The surface that this antibody Fv covers on its target, a bacterial HicA family toxin from a type II toxin-antitoxin system, centres on a loop rich in charged side chains. Strand residues border it on one side and the end of a helix on the other.

Target sequence: MSKFDKLVKRILDGQSISYKEAETLLKKMGFDLRIRGSHHVFSKPDHERNVSLKIRNQLLSYQIRLLQEVLKDHGY

Starting Fv: VH: QVQLVQSGAEVKKPGASVKVSCKASGYTFTRHYIHWVRQAPGQGLEWMGWIIIYSGKTNYAQKVQGRVTMTADTSTSTAYMDLRSLRSDDTAVYYCARHRPNSGMDVWGQGTTVTVSS VL: DIVMTQTPLSLSVTPGQPASISCKSSQSLVFRSGNTYLYWYLQKPGQPPQLLIYEVSNRASGVPDRFSGSGSGTDFTLKISRVEAEDVGIYYCMQTLGYPRTFGQGTKVEIK

In silico complex, binder last:
Amino acid sequence: MSKFDKLVKRILDGQSISYKEAETLLKKMGFDLRIRGSHHVFSKPDHERNVSLKIRNQLLSYQIRLLQEVLKDHGY
Amino acid sequence: QVQLVQSGAEVKKPGASVKVSCKASGYTFTRHYIHWVRQAPGQGLEWMGWIIIYSGKTNYAQKVQGRVTMTADTSTSTAYMDLRSLRSDDTAVYYCARHRPNSGMDVWGQGTTVTVSS
Amino acid sequence: DIVMTQTPLSLSVTPGQPASISCKSSQSLVFRSGNTYLYWYLQKPGQPPQLLIYEVSNRASGVPDRFSGSGSGTDFTLKISRVEAEDVGIYYCMQTLGYPRTFGQGTKVEIK
Repeated sequence: MSKFDKLVKRILDGQSISYKEAETLLKKMGFDLRIRGSHHVFSKPDHERNVSLKIRNQLLSYQIRLLQEVLKDHGY
Repeated sequence: QVQLVQSGAEVKKPGASVKVSCKASGYTFTRHYIHWVRQAPGQGLEWMGWIIIYSGKTNYAQKVQGRVTMTADTSTSTAYMDLRSLRSDDTAVYYCARHRPNSGMDVWGQGTTVTVSS
Repeated sequence: DIVMTQTPLSLSVTPGQPASISCKSSQSLVFRSGNTYLYWYLQKPGQPPQLLIYEVSNRASGVPDRFSGSGSGTDFTLKISRVEAEDVGIYYCMQTLGYPRTFGQGTKVEIK
């Protein structure tokens, strides 16, 4: 099981992850990062729902749920 | 399992409108895009536009801008493409296709033949 | 518009022999993330198009490994290592980086 696959499983199981782990995941999924104030905004051409995160050592539950939705959008 | 089923063939006169339906099953309809692609007889594929189901946001190819409306009914899991002011060169097979991020148009409907003739 | 140009437009192949189709885009298909938004579709006779290859080189589910995609930037290739009768049809490349989304003209592959 790859490092990426393990991270996907943690998110789908509802486990918290760090901002750095989320950034790594989203970049591997093809998102580009732009910083707008305190928000890190991830976007790509074939996913119109942008992903906006604040830097945290552990992401909040609503942020984990957002990442779960993004994973589901990609067929996970 | 995942399936897009389109409405039947249509014969129309120039100046009329046509509305093609595309019913989705086997996946969460609101999660993905639906593209519309057409193919004139003996010709290649032409992208017409897409609709993002959860928001209703659309993007239309310039060639059909002003004559096309793409909509969706989430209660019936059905997407629609309405093409107005039909011309003979709108004669084509019209396809709907589901777009999944990073995977492209991975599921296509069977196609709907629209014939525009006097 | 991003213009997609396929060569050849028609290809007649002896069964079991390789086939190669070129697709060139009028501008780079590389997004800032490094992903390249180039896709290949096959339309078999009397059928809707089906996805073969996504993002240059990734085979879609159920696509045999005799199909491979390669390329970068503006120059892309689809290869069939050993053509079989079921491979006949029209092959299209497509880009999804820019609007409108555009297809190549198609390459008809026939068995000789």

Every structure and outcome here comes from prediction, not measurement. Numbering is sequential along each chain; binder residues carry HC or LC for heavy or light chain, and unprefixed residues are the target's. The starting Fv is the first baseline, the best design so far, from which each mutant is made and against which it is judged.

Introduced into CDR-H3, HC P101Y is a neutral change for predicted binding. The proline rests against His47, Asp73 and His74, and tyrosine keeps these neighbours while reaching Asp46. Asp46 gains polar partners elsewhere, but HC Asn102 loses its hydrogen bonds with Met29 and Asp46, so gains and losses may cancel. Proline stays.

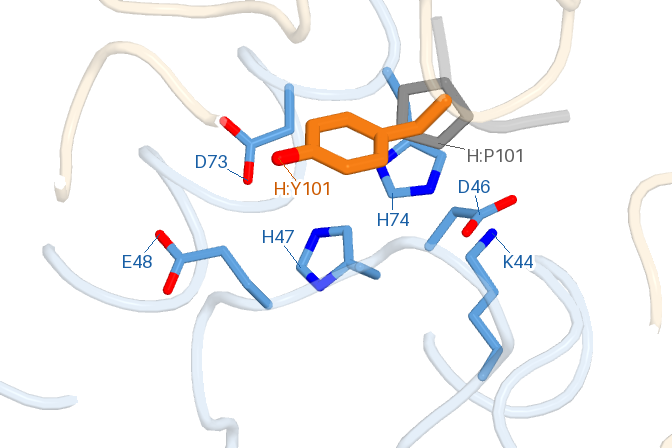
HC P101Y, with the old side chain gray, the new one orange, and target residues including Asp46, His47, Asp73 and His74 blue. In every panel, a dashed line is a polar contact in that particular model; the text counts only contacts that most of the models share.

With LC Y39N, the binder is expected to hold the target much as before. This CDR-L1 tyrosine only grazes Asp46 and asparagine makes no lasting contact, suggesting that little is at stake. The baseline is unchanged.

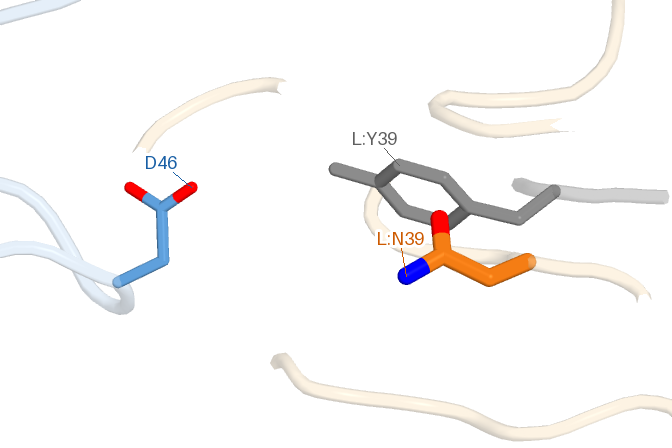
LC Y39N near target Asp46.

LC F31Y registers as having little effect on predicted affinity. Either ring, projecting from CDR-L1, lies against Asp32, Lys44 and Pro45. Tyrosine adds a hydrogen bond to the Ser43 backbone, which may only repay the cost of taking its hydroxyl out of water. It is not adopted.

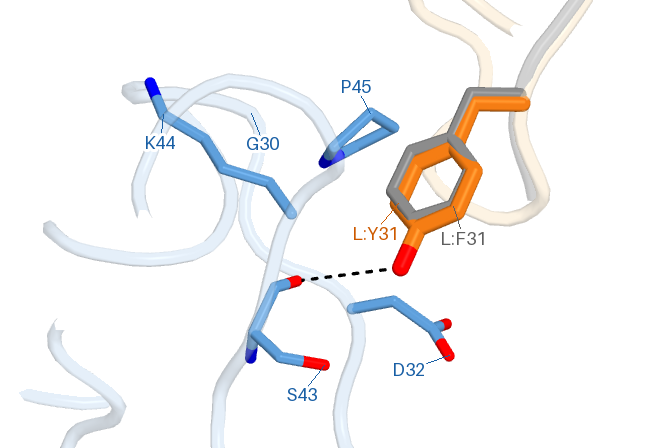
LC F31Y beside target Asp32, Ser43, Lys44 and Pro45.

When LC F31K is introduced into the baseline, predicted binding declines sharply. Lysine could in principle pair with Asp32, but the mutant cannot be placed reliably on the target. Since tyrosine is tolerated, the likely problem is the missing ring, perhaps compounded by positive charge near Lys44.

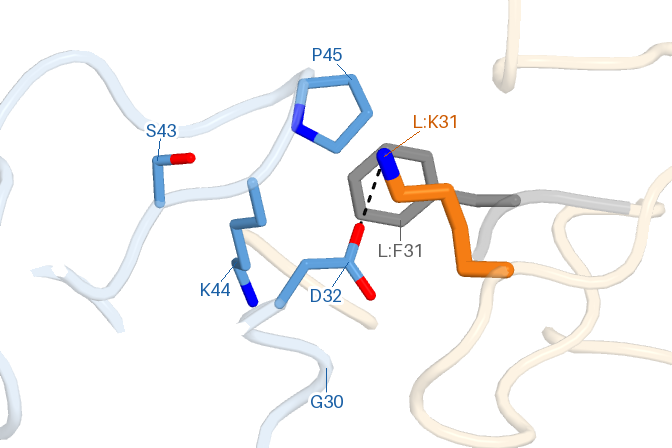
LC F31K beside target Asp32, Lys44 and Pro45.

The HC R31Y mutant, as modelled, binds about as well as the baseline and is set aside. In CDR-H1, arginine forms salt bridges with Glu69 and Asp73 and a hydrogen bond to the Glu69 backbone, whereas tyrosine keeps only the packing against Lys72. New hydrogen bonds, from HC Tyr54 to Arg49 and LC Tyr99 to Glu48, may compensate.

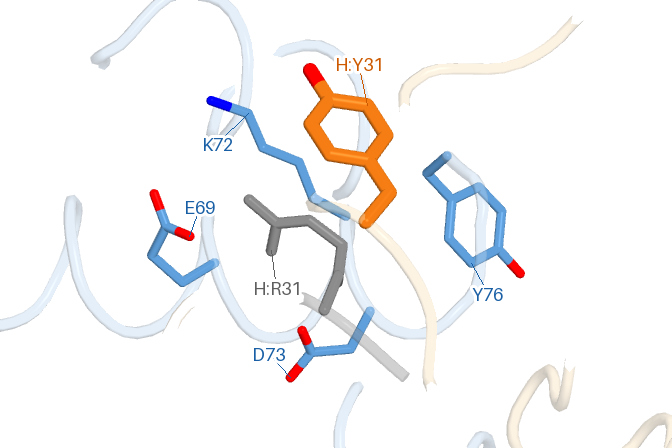
HC R31Y beside target Glu69, Lys72 and Asp73.

Placed in CDR-H2, HC I52R is an improvement for predicted binding. Isoleucine lies against Glu48 without answering its charge. Arginine preserves that contact and forms salt bridges with both Glu48 and Asp73, its length and broad cationic tip apparently suiting the acidic gap between loop and helix. This mutant becomes the baseline, although HC Arg31 now sits near the like charge of Lys72.

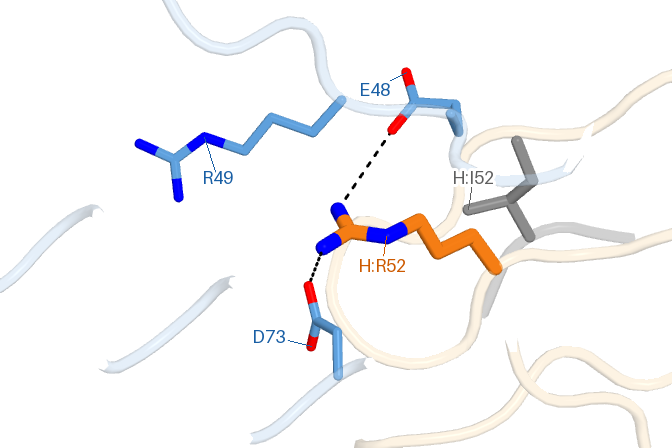
HC I52R among target Glu48, Arg49 and Asp73.

With HC P101G, the binder is expected to bind far less avidly. Proline in this baseline touches Asp46, His47 and His74, while the glycine mutant yields no trustworthy bound arrangement. Given the earlier tolerance of tyrosine, the position probably needs side-chain bulk, or less backbone freedom than glycine allows, more than proline specifically.

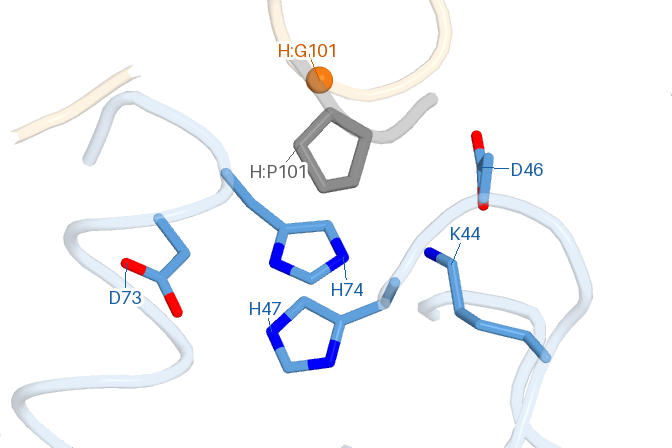
HC P101G, laid onto the earlier design's pose, with target Asp46, His47 and His74.

HC K57A brings a predicted loss of affinity. The CDR-H2 lysine lies along Glu48 and pairs with its carboxylate, which alanine scarcely reaches. Glu48 thus seems to benefit from this partner even with HC Arg52 present.

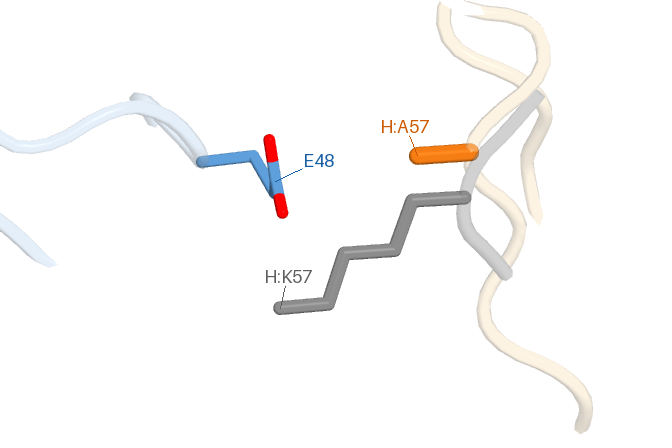
HC K57A near target Glu48.

When HC N102I enters the baseline, computed binding falls steeply. This CDR-H3 asparagine hydrogen-bonds to Lys44 and the Met29 backbone, uses its own backbone to bond with Asp46, and touches His74. Isoleucine merely brushes Asp46, and the salt bridge from HC Arg52 to Glu48 also disappears. A hydrocarbon side chain apparently cannot sustain this polar network.

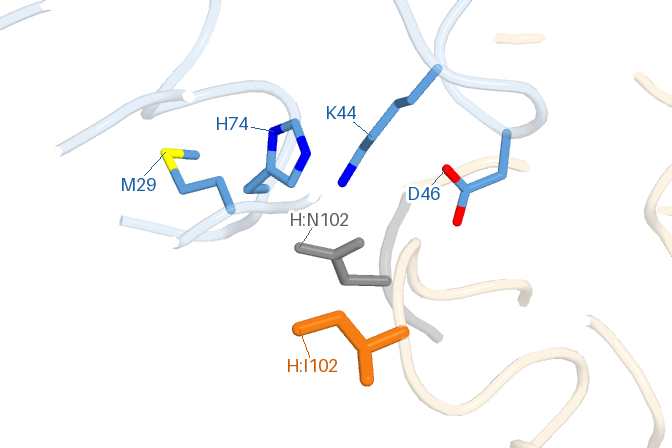
HC N102I among target Met29, Lys44, Asp46 and His74.

As for the HC R100H mutant, it binds much worse in prediction. Arginine extends from CDR-H3 across Asp73, His74 and Gly75, whereas the shorter histidine offers just a hydrogen bond to the His74 backbone. HC Arg52, HC Pro101 and HC Asn102 also lose contacts, suggesting that HC Arg100 helps seat the surrounding loops.

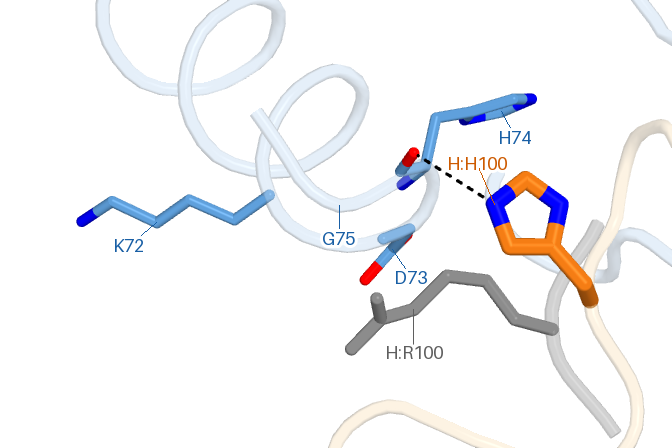
HC R100H beside target Asp73, His74 and Gly75.

Introduced one position earlier in CDR-H3, HC H99K is a gain for modelled binding. Histidine simply rests against Asp46, while lysine, longer and dependably charged, forms a salt bridge with it. That pairing seems to outweigh the lost contact between HC Arg100 and Asp73. The substitution joins HC I52R in the baseline.

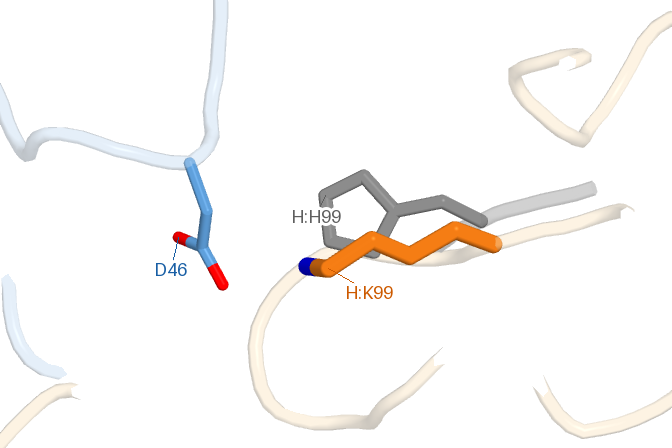
HC H99K near target Asp46.

With LC L97V, the binder is predicted to hold the target much more weakly. The CDR-L3 leucine only skims Pro45, and valine has no consistent contact, a difference too small to explain the result. The effect may be indirect, since HC Pro101 and HC Asn102 lose contacts with Asp46, and HC Lys57 its packing against Glu48.

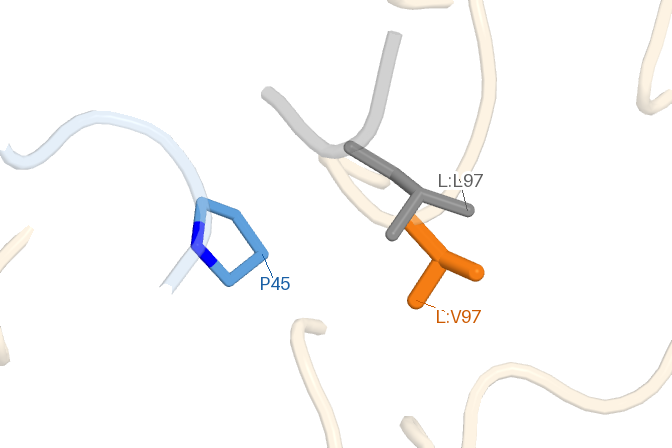
LC L97V near target Pro45.

HC N102P registers as a large loss of predicted affinity. The asparagine's hydrogen bonds give way to a glancing contact with His74, and HC Arg52 loses its salt bridge to Asp73. Proline has neither a polar side chain nor a backbone NH, so it probably fails as isoleucine does and may also distort the loop.

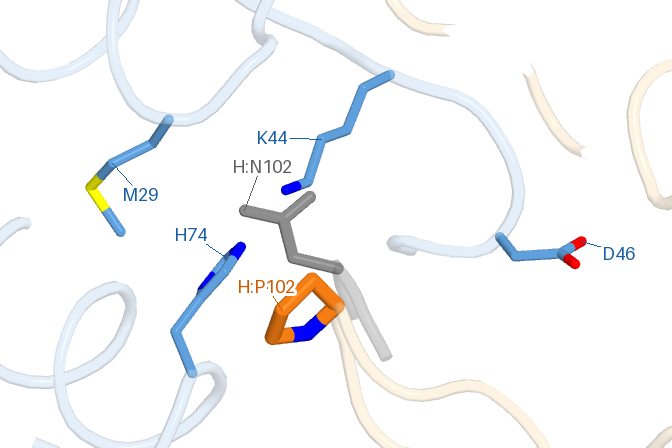
HC N102P among target Met29, Lys44, Asp46 and His74.

When HC R31H is made in the baseline, predicted binding improves, and the substitution is carried forward. Histidine gives up the salt bridges to Glu69 and Asp73 but still touches Lys72, without the arginine's like charge. Glu69 now pairs with HC Arg52 and lies against HC Tyr54. Relief of repulsion plausibly pays once HC Arg52 can serve these acids, although the neutral tyrosine mutant differs in both side chain and baseline and so cannot confirm this.

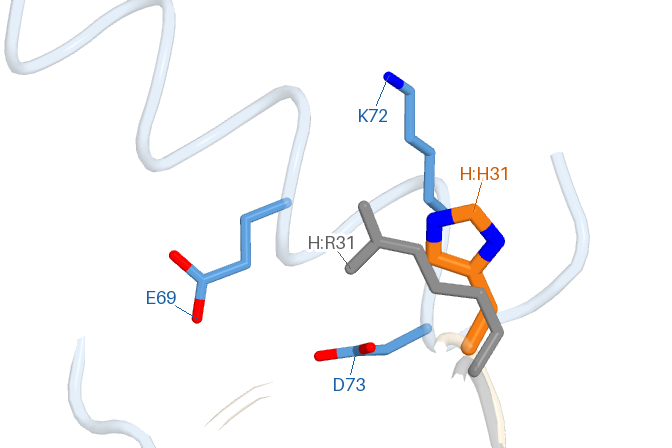
HC R31H beside target Glu69, Lys72 and Asp73.

The HC N102E mutant is computed to bind far worse. Glutamate forms a salt bridge with Lys44 and keeps the backbone hydrogen bond to Asp46, but loses the Met29 and His74 contacts. Like isoleucine and proline, it lacks a side-chain hydrogen-bond donor, which suggests that the site calls for the asparagine's compact amide.

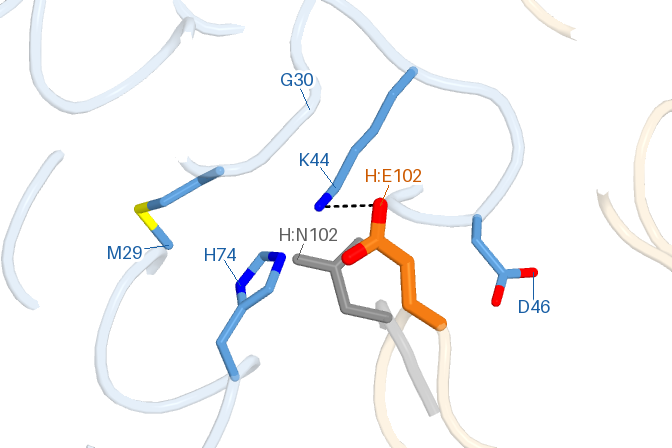
HC N102E among target Met29, Lys44, Asp46 and His74.

Introduced into CDR-L1, LC Y37H is a major setback for predicted binding. Tyrosine spans Pro45 and Asp46, whereas histidine reaches only Pro45. The smaller ring probably covers too little of the central loop.

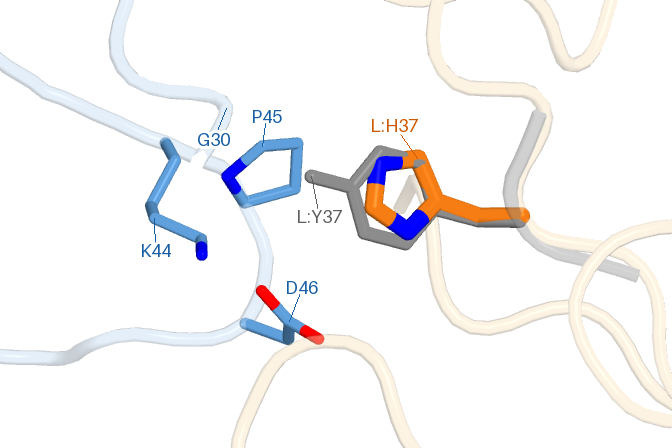
LC Y37H beside target Pro45 and Asp46.

The best design overall is HC R31H+I52R+H99K, with the light chain unchanged. Its interface is modelled with confidence, and it is predicted to bind far better than the starting Fv.

Final Fv: VH: QVQLVQSGAEVKKPGASVKVSCKASGYTFTHHYIHWVRQAPGQGLEWMGWIRIYSGKTNYAQKVQGRVTMTADTSTSTAYMDLRSLRSDDTAVYYCARKRPNSGMDVWGQGTTVTVSS VL: DIVMTQTPLSLSVTPGQPASISCKSSQSLVFRSGNTYLYWYLQKPGQPPQLLIYEVSNRASGVPDRFSGSGSGTDFTLKISRVEAEDVGIYYCMQTLGYPRTFGQGTKVEIK

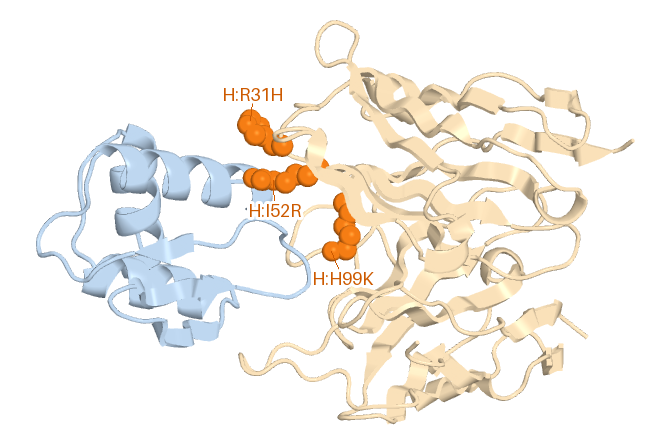
The final complex, with the target pale blue, the binder pale orange, and the side chains that differ from the start as orange spheres.

Against this target, the predictions favor long cationic side chains aimed at particular acids: HC Arg52 among Glu48, Glu69 and Asp73, HC Lys99 at Asp46, and HC Lys57 alongside Glu48. Placement matters, for beside Lys72 they prefer histidine to arginine at HC 31, at least with HC Arg52 and HC Lys99 present. They also favor keeping the amide of HC Asn102 between Met29 and Lys44, the reach of HC Arg100 over the helix end, and proline or tyrosine at HC 101. Around Pro45, the preference is for phenylalanine or tyrosine at LC 31, tyrosine at LC 37 and leucine at LC 97. They argue against shrinking these packing side chains, exchanging the LC 31 ring for lysine, or replacing HC Asn102, even in return for a new salt bridge.